# Mutating an antibody against archaeal Gar1

Gar1 is a protein of the H/ACA RNA-protein complex, here from a Thermoproteota archaeon. The site in question is an arginine-rich patch of strands and loops, and the binder is an antibody Fv.

Target sequence: MRRFGRIVKVTRSRNFLIKLYTKIEKDPKDLKVVTRKMEIIGVVRDVIGRVEKPYALVKVLVPLHLAEDYIGADTYLLSKEEEKKLLRRSSNV

Starting antibody: VH: QVQLVESGGGLIQPGGSLRLSCAVSGFTVSKRDMTWVRQAPGKGLEWVSVIITVGSTFYADSVVGRFTISRDNSKNTLYLQMNSLRAEDTAVYYCASPEGYEPPNDSLAYWGQGTLVTVSS VL: DIQMTQSPSTLSASVGDRVTITCRASQSVAKFLAWYQQKPGKAPKLLIYDATSLQSGVPSRFSGSGSGTEFTLTISSLQPDDFATYYCQQLQYFPPHTFGQGTKVDIK

Structure prediction before any mutation:
């Protein structure tokens, strides 16, 4: 999975606004976003902003009353294949 | 002061099993991502496995299905269970950790001294 | 998987020389690159994190530069303590957090 960005706010339209660490080479639309805890917290809706300051709009998938607790969290982007592996396999040690 | 100390290395035949331990002091083993890195004699560093703070585990393709990373909070110890050992698993095994969970920096600031595993007929 | 290629594989240098080591990633790893020093029989030591940030306790003659796919570790004036093997590591993608194959710095 790929480092994605840091959550900077929750928008009125129920999206995380994520400041991306770098430009995304492939369109990330519809890919899932996880925290370091491997919790799926959202799905990518759009990439916005200037080329040198890109942001992602990520639909919130956690309970909305908890969404602001994620502000400041670092996130990762899952490929479709990685999402399938995460949902089928869990190592619990 | 942070200290990581590996033990449990030795000589084992191919197909054998060995469990490595990494005694952790200076922080709680479950509060940081804990990594195993190995180095074959005269070769470079190879990332092997990580257990992250929430307990999820990840492995290099070369060891997946044969090695199991785990931790025991009561002993503040990290483990690597190595099964179905092969000659190519011969290496010094290091445990390592980042500075902390914050800042979000996965670089390995702390290393143990390593323990040698030799897999030979 | 991301491949990390260091150059040169070995170099010979004298005390006082400026030494430059290059690390190339097979795709962008942004700033998420670390440099390590390792002496024979010892564990690696973190020198640089986030491509350019000096780890606490590391001498200021060490510096890192680059982003994306090309990175450089520089030793401004080589000291006797700096004869070692140096590794880069990418931390943009996992599993794994890939290491380069290493660069050995020998005395001339």
């Amino acid at each position: 999975m790929r480092r994605f960005g840091r959550i900077v706010k929750v928008t009125r339209s129920r999206n995380f606004l994520i400041k991306l660490y770098t430009k995304i080479e492939k369109d990330p639309k519809d890919l899932k976003v996880v925290t370091r805890k491997m919790e799926i917290i959202g799905v990518v809706r759009d990439v916005i902003g200037r080329v040198e300051k890109p942001y992602a709009l990520v639909k919130v998938l956690v309970p909305l009353h908890l969404a602001e607790d994620y502000i400041g969290a670092d996130t990762y982007l899952l490929s479709k294949e990685e999402e399938k592996k995460l949902l089928r396999r869990s190592s619990n040690v | 002061q942070v200290q990581l100390v590996e033990s449990g290395g030795g000589l084992i035949q191919p197909g054998g099993s060995l469990r490595l331990s990494c005694a952790v002091s200076g922080f709680t083993v479950s509060k940081r991502d804990m990594t195993w890195v190995r180095q074959a004699p005269g070769k470079g560093l190879e990332w092997v496995s990580v257990i992250i703070t929430v307990g999820s585990t990840f492995y290099a393709d070369s060891v997946v299905g044969r090695f199991t990373i785990s931790r025991d909070n009561s002993k503040n110890t990290l483990y690597l269970q190595m099964n179905s050992l092969r000659a190519e698993d011969t290496a010094v095994y290091y445990c390592a950790s980042p500075e902390g969970y914050e800042p979000p920096n996965d670089s390995l600031a702390y290393w143990g001294q390593g323990t040698l595993v030799t897999v030979s007929s | 998987d991301i491949q990390m290629t260091q150059s040169p594989s070995t170099l010979s240098a004298s005390v006082g020389d400026r030494v430059t080591i290059t690390c190339r990633a097979s795709q962008s790893v942004a700033k998420f690159l670390a440099w390590y020093q390792q002496k024979p029989g010892k564990a690696p030591k973190l020198l640089i994190y986030d491509a350019t940030s000096l780890q606490s306790g590391v001498p200021s003659r060490f510096s890192g530069s680059g982003s994306g796919t090309e990175f450089t570790l520089t030793i401004s004036s080589l000291q006797p303590d700096d004869f070692a093997t140096y590794y880069c590591q990418q931390l943009q993608y996992f599993p794994p957090h890939t290491f380069g194959q290493g660069t050995k710095v020998d005395i001339k």

Numbering runs sequentially along each chain. Antibody residues carry VH or VL; all others belong to Gar1. Every structure and binding change here is a computed prediction, not an experimental observation.

Initially, VH meets Gar1's Arg36, Lys37 and Met38, VL meets Met1, Arg2, Arg3, Tyr21, Thr22 and Tyr76, and VH Asp106 forms salt bridges with both Arg3 and Arg36. Each mutant is built on and compared with the baseline, the best design so far.

## 1. VL Tyr93→Asp

Where does the VL Tyr93→Asp mutant land relative to the baseline?

Result: Far above it in predicted binding, and it becomes the baseline. In CDR-L3, the tyrosine hydrogen-bonds to Arg2 and rests against it; aspartate makes a salt bridge instead. VL Ala30 also gains contact with Tyr21, and VL Phe94 with Arg36. A short polar side chain seems to suit this arginine better than a bulky ring.

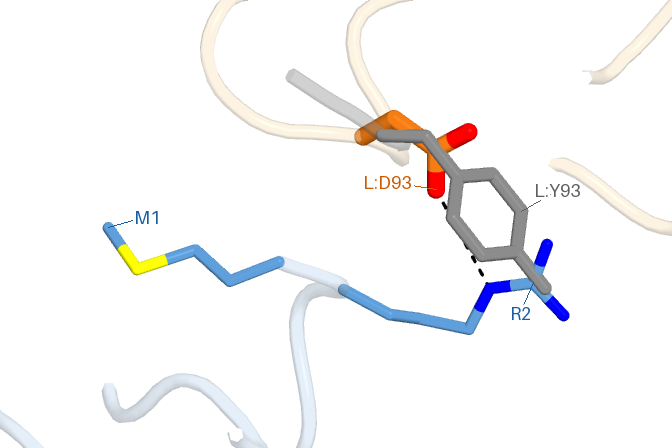
VL Tyr93→Asp near Met1 and Arg2, with the old side chain gray, the new one orange and target residues blue. In every panel, a dashed line is a polar contact in that particular model; a bond that most other predictions lack is treated as absent in the text.

## 2. VL Phe32→Tyr

Following VL Phe32→Tyr, how does binding compare with the baseline's?

Result: It is predicted to be worse. Either ring in CDR-L1 lies against Arg3 and Tyr21. VL Ser28 gains a backbone hydrogen bond to Arg2, but VL Ala30 loses Tyr21 and VL Phe94 loses Tyr76. The added hydroxyl may disturb a close fit.

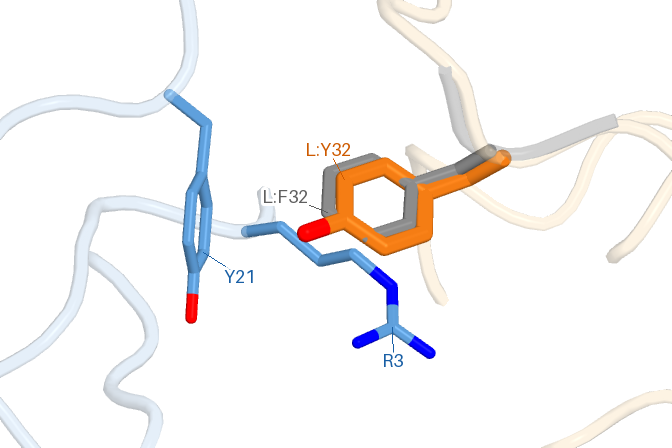
VL Phe32→Tyr beside Arg3 and Tyr21.

## 3. VH Asp33→Tyr

What does VH Asp33→Tyr do to binding?

Result: Predicted binding is about unchanged, so the baseline stays. This CDR-H1 position gives up its salt bridge with Arg36, but tyrosine packs against that residue and hydrogen-bonds to its backbone, apparently a fair exchange.

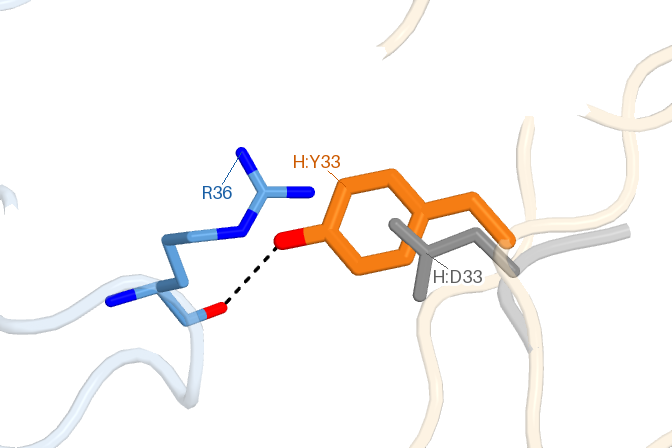
VH Asp33→Tyr beside Arg36.

## 4. VL Phe32→Val/Phe94→Val

VL Phe32→Val/Phe94→Val would impair recognition of Gar1. True?

Result: True, recognition is predicted to suffer greatly. In the baseline, VL Phe32 touches Arg3 and Tyr21, while VL Phe94 touches Met1, Arg36 and Tyr76 and shares a backbone hydrogen bond with Met1. The mutant docks differently, with VL Val32 on Arg12 and VL Val94 on Ile48. Losing both broad rings probably unseats it, though neither mutation can be blamed alone.

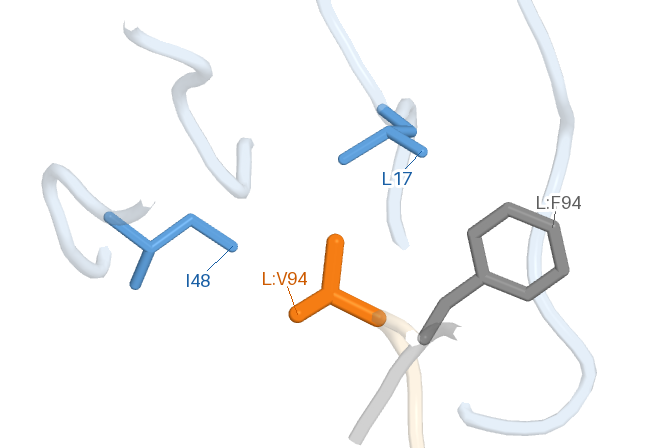
VL Phe94→Val near Leu17 and Ile48, with the old binder superimposed on the new pose.

## 5. VH Phe58→Val

True or false: VH Phe58→Val would cost the antibody some binding.

Result: True, the predicted loss is large. The CDR-H2 phenylalanine leans on Met38, whereas valine makes no lasting contact with Gar1. VH Ser56 now touches Met38, but seems a poor substitute for a large hydrophobic side chain.

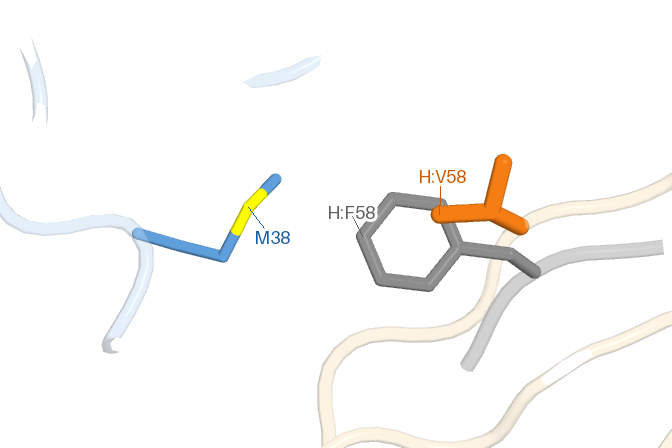
VH Phe58→Val beside Met38.

## 6. VL Phe32→Arg

Where does the VL Phe32→Arg mutant land relative to the baseline?

Result: Far below it in predicted binding. The ring against Arg3 and Tyr21 is gone, and the antibody cannot be placed reliably. Lost packing and a positive charge facing Arg3 are plausible causes.

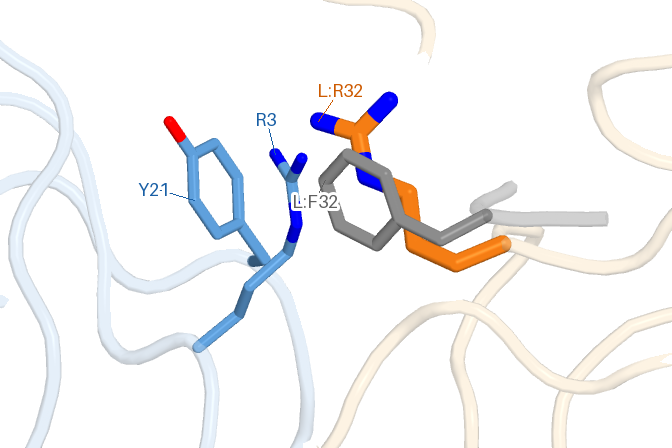
VL Phe32→Arg with Arg3 and Tyr21.

## 7. VH Asp33→Lys

Following VH Asp33→Lys, how well does the antibody bind?

Result: Much worse than the baseline, by prediction, and no trustworthy binding mode emerges. Since tyrosine can replace the salt bridge with Arg36, the likelier problem is repulsion between lysine and that arginine.

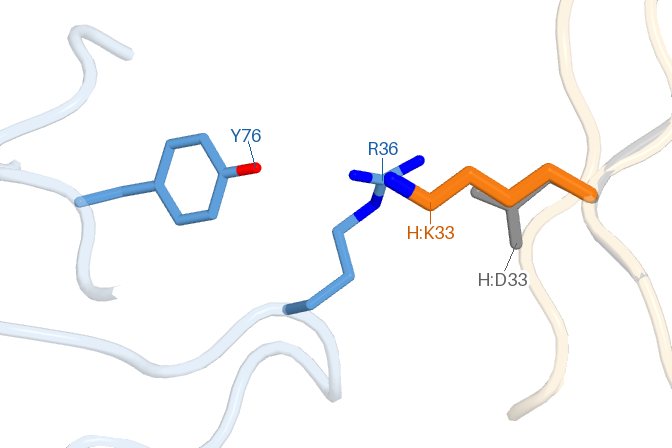
VH Asp33→Lys near Arg36 and Tyr76, with the mutant superimposed on the earlier pose.

## 8. VH Tyr101→Ile

What does VH Tyr101→Ile do to binding?

Result: It leaves computed binding much the same, and is not kept. This CDR-H3 tyrosine touches Arg36 in the starting design but has no consistent contact in the current baseline. Neither does isoleucine, so little seems to be at stake.

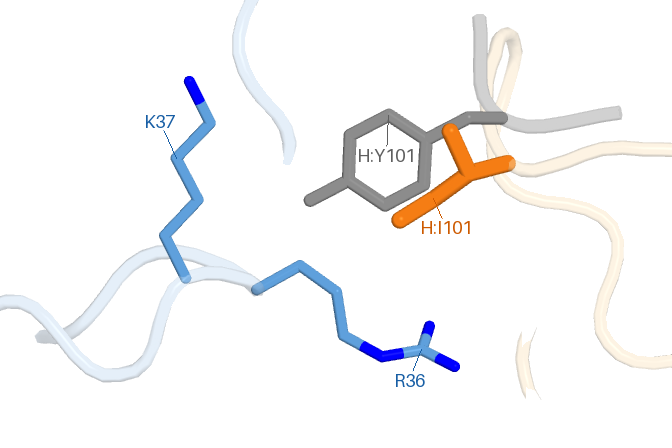
VH Tyr101→Ile with Arg36 and Lys37.

## 9. VH Phe58→Trp/Pro104→Ile

VH Phe58→Trp/Pro104→Ile would impair recognition. True?

Result: Not true; recognition is predicted to improve, and both mutations enter the baseline. Tryptophan keeps the contact with Met38 and offers a broader ring. In CDR-H3, proline on Asp74 gives way to isoleucine on Arg36. Either change could add useful nonpolar packing, and this mutant cannot separate them.

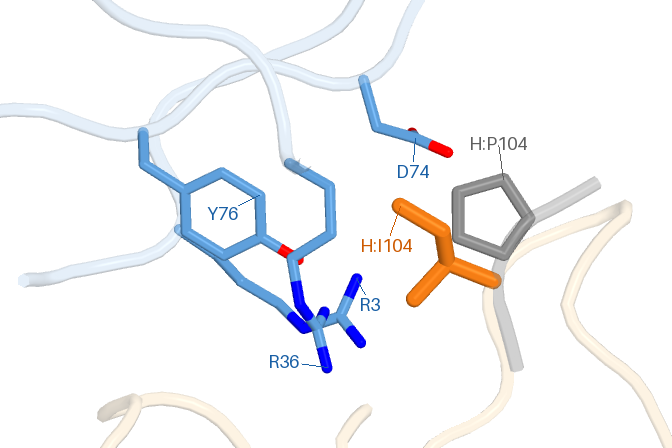
VH Pro104→Ile among Arg3, Arg36, Asp74 and Tyr76.

## 10. VL Gln92→Met

True or false: VL Gln92→Met would cost some binding.

Result: False; predicted binding increases, giving a new baseline. Both CDR-L3 residues touch Arg2 and pair backbone to backbone with Arg3. Methionine trades glutamine's side-chain hydrogen bond to the Arg3 backbone for packing against Arg3, perhaps suiting the arginine's hydrocarbon stem. VH Trp58 also reaches Met1, although VL Asp93 loses its salt bridge with Arg2.

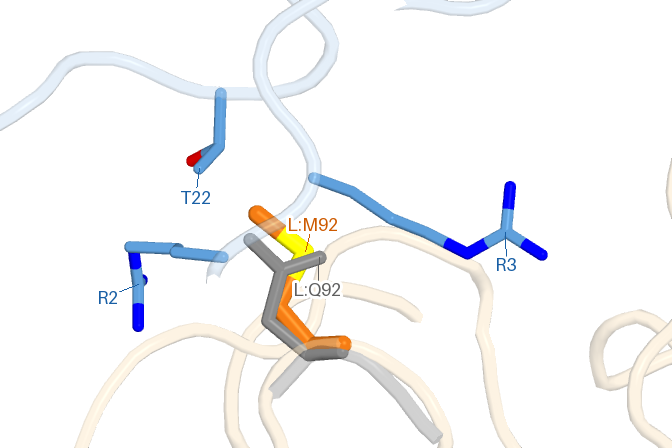
VL Gln92→Met near Arg2, Arg3 and Thr22.

## 11. VH Ile104→Arg/VL Phe32→Asp

Where does the VH Ile104→Arg/VL Phe32→Asp mutant land?

Result: Far below the baseline in predicted binding, with its placement uncertain. Charges replace the hydrophobic side chains lying against Arg36 and against Arg3 and Tyr21. Repulsion from Arg36, loss of the ring, or both may be responsible.

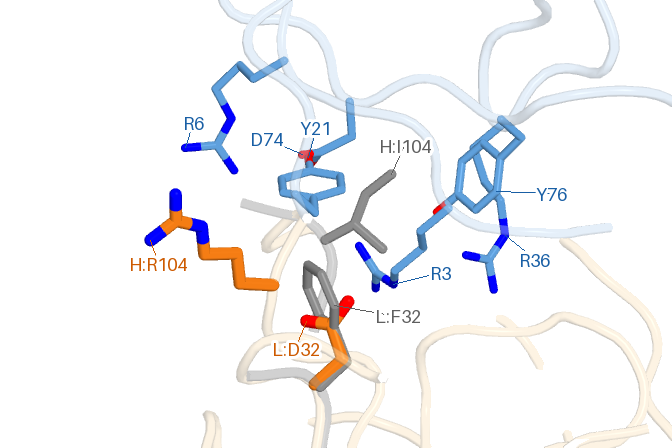
VH Ile104→Arg/VL Phe32→Asp superimposed on the earlier pose, with Arg3, Arg6, Tyr21, Arg36, Asp74 and Tyr76.

## 12. VL Ala30→Leu

Following VL Ala30→Leu, how does the antibody compare with the baseline?

Result: It is expected to bind far worse. The CDR-L1 alanine sits against Tyr21, and with leucine no dependable arrangement is found. There may be room for little more than a methyl group.

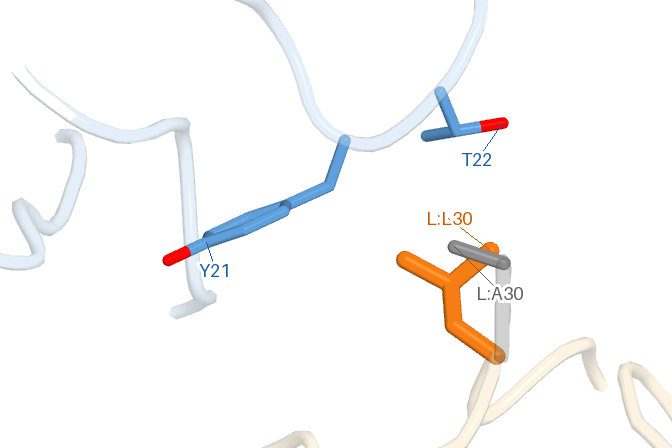
VL Ala30→Leu with Tyr21 and Thr22.

## 13. VL Asp93→Asn

What does VL Asp93→Asn do to binding?

Result: Modelled binding hardly changes, and aspartate stays. Both residues simply rest against Arg2, the salt bridge being already absent. In this baseline, the negative charge appears dispensable.

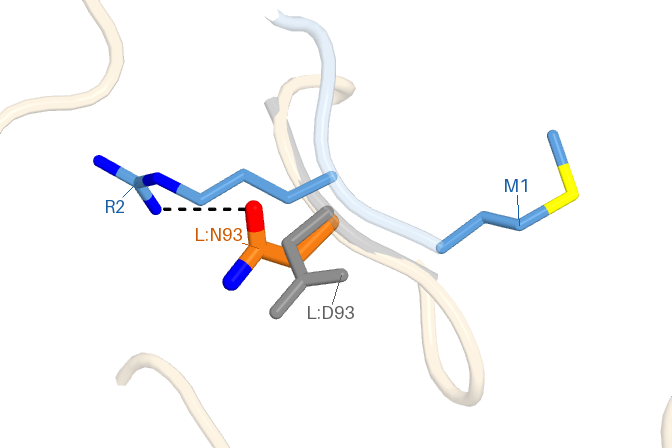
VL Asp93→Asn near Met1 and Arg2.

## 14. VH Arg32→Lys/Ile104→Pro

VH Arg32→Lys/Ile104→Pro would impair recognition. True?

Result: Not true; predicted recognition stays about level, and the baseline stands. Neither residue at VH 32 engages Gar1 steadily. The restored proline swaps isoleucine's packing on Arg36 for a backbone hydrogen bond to Arg3. This hints that VH Trp58 matters more in mutant 9, though the other mutations prevent a clean comparison.

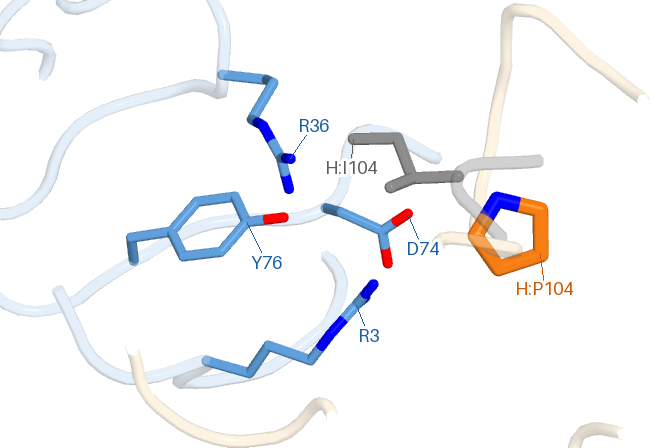
VH Ile104→Pro among Arg3, Arg36, Asp74 and Tyr76.

## 15. VL Leu91→Asp

True or false: VL Leu91→Asp would cost some binding.

Result: True, predicted binding falls. This CDR-L3 position keeps its backbone hydrogen bond to Arg3 and even adds a salt bridge, while VH Ile104 loses contact with Arg36. The cost of removing water from the carboxylate may outweigh the new pairing.

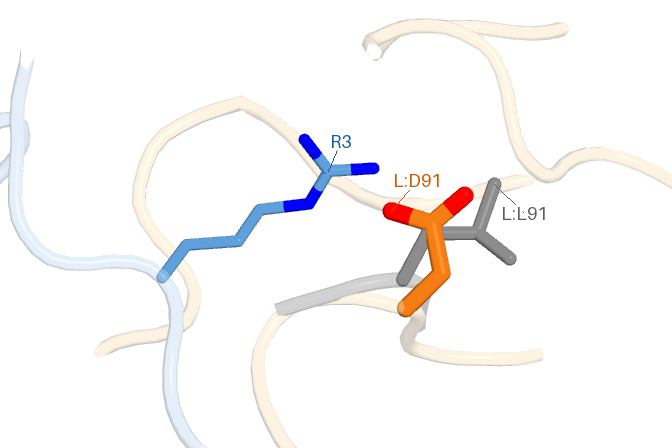
VL Leu91→Asp beside Arg3.

## The best design

Mutant 10 is the overall best, carrying VH Phe58→Trp/Pro104→Ile and VL Gln92→Met/Tyr93→Asp. It is predicted to bind far better than the starting antibody, with a confidently modelled interface.

Final sequence: VH: QVQLVESGGGLIQPGGSLRLSCAVSGFTVSKRDMTWVRQAPGKGLEWVSVIITVGSTWYADSVVGRFTISRDNSKNTLYLQMNSLRAEDTAVYYCASPEGYEPINDSLAYWGQGTLVTVSS VL: DIQMTQSPSTLSASVGDRVTITCRASQSVAKFLAWYQQKPGKAPKLLIYDATSLQSGVPSRFSGSGSGTEFTLTISSLQPDDFATYYCQQLMDFPPHTFGQGTKVDIK

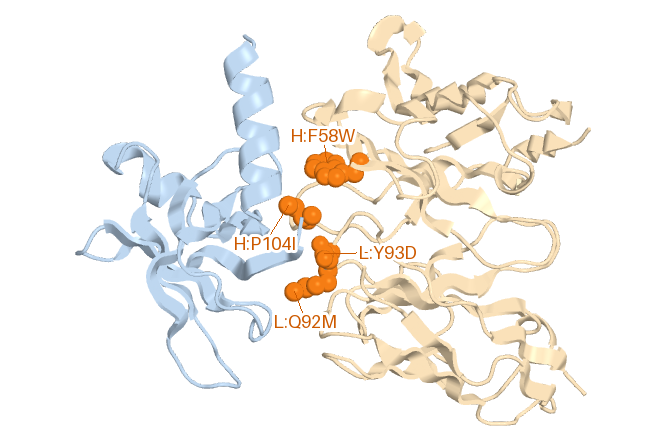
The final complex, with Gar1 pale blue, the antibody pale orange and side chains that differ from the start as orange spheres.

## What Gar1 wants from a binder

The predictions favor CDR-L3 backbone hydrogen bonds to Met1 and Arg3, surrounded by close packing: a large aromatic at VH 58 on Met38, phenylalanine at VL 32 on Arg3 and Tyr21, methionine at VL 92 along Arg2 and Arg3, and small alanine at VL 30. The best design also keeps VL Phe94 on Met1 and VH Asp106 bridging Arg3 and Arg36, though neither is tested alone.

Beside Arg2, VL 93 favors a short polar residue. Against Arg36, VH 33 accepts aspartate or tyrosine, and VH 104 appears to tolerate isoleucine or proline.

The predictions argue against positive charges facing the arginines, shrinking the contacting rings, and enlarging VL 30. Nor does every acid help on this basic surface: VL 91 fares better as leucine, even though aspartate offers a salt bridge.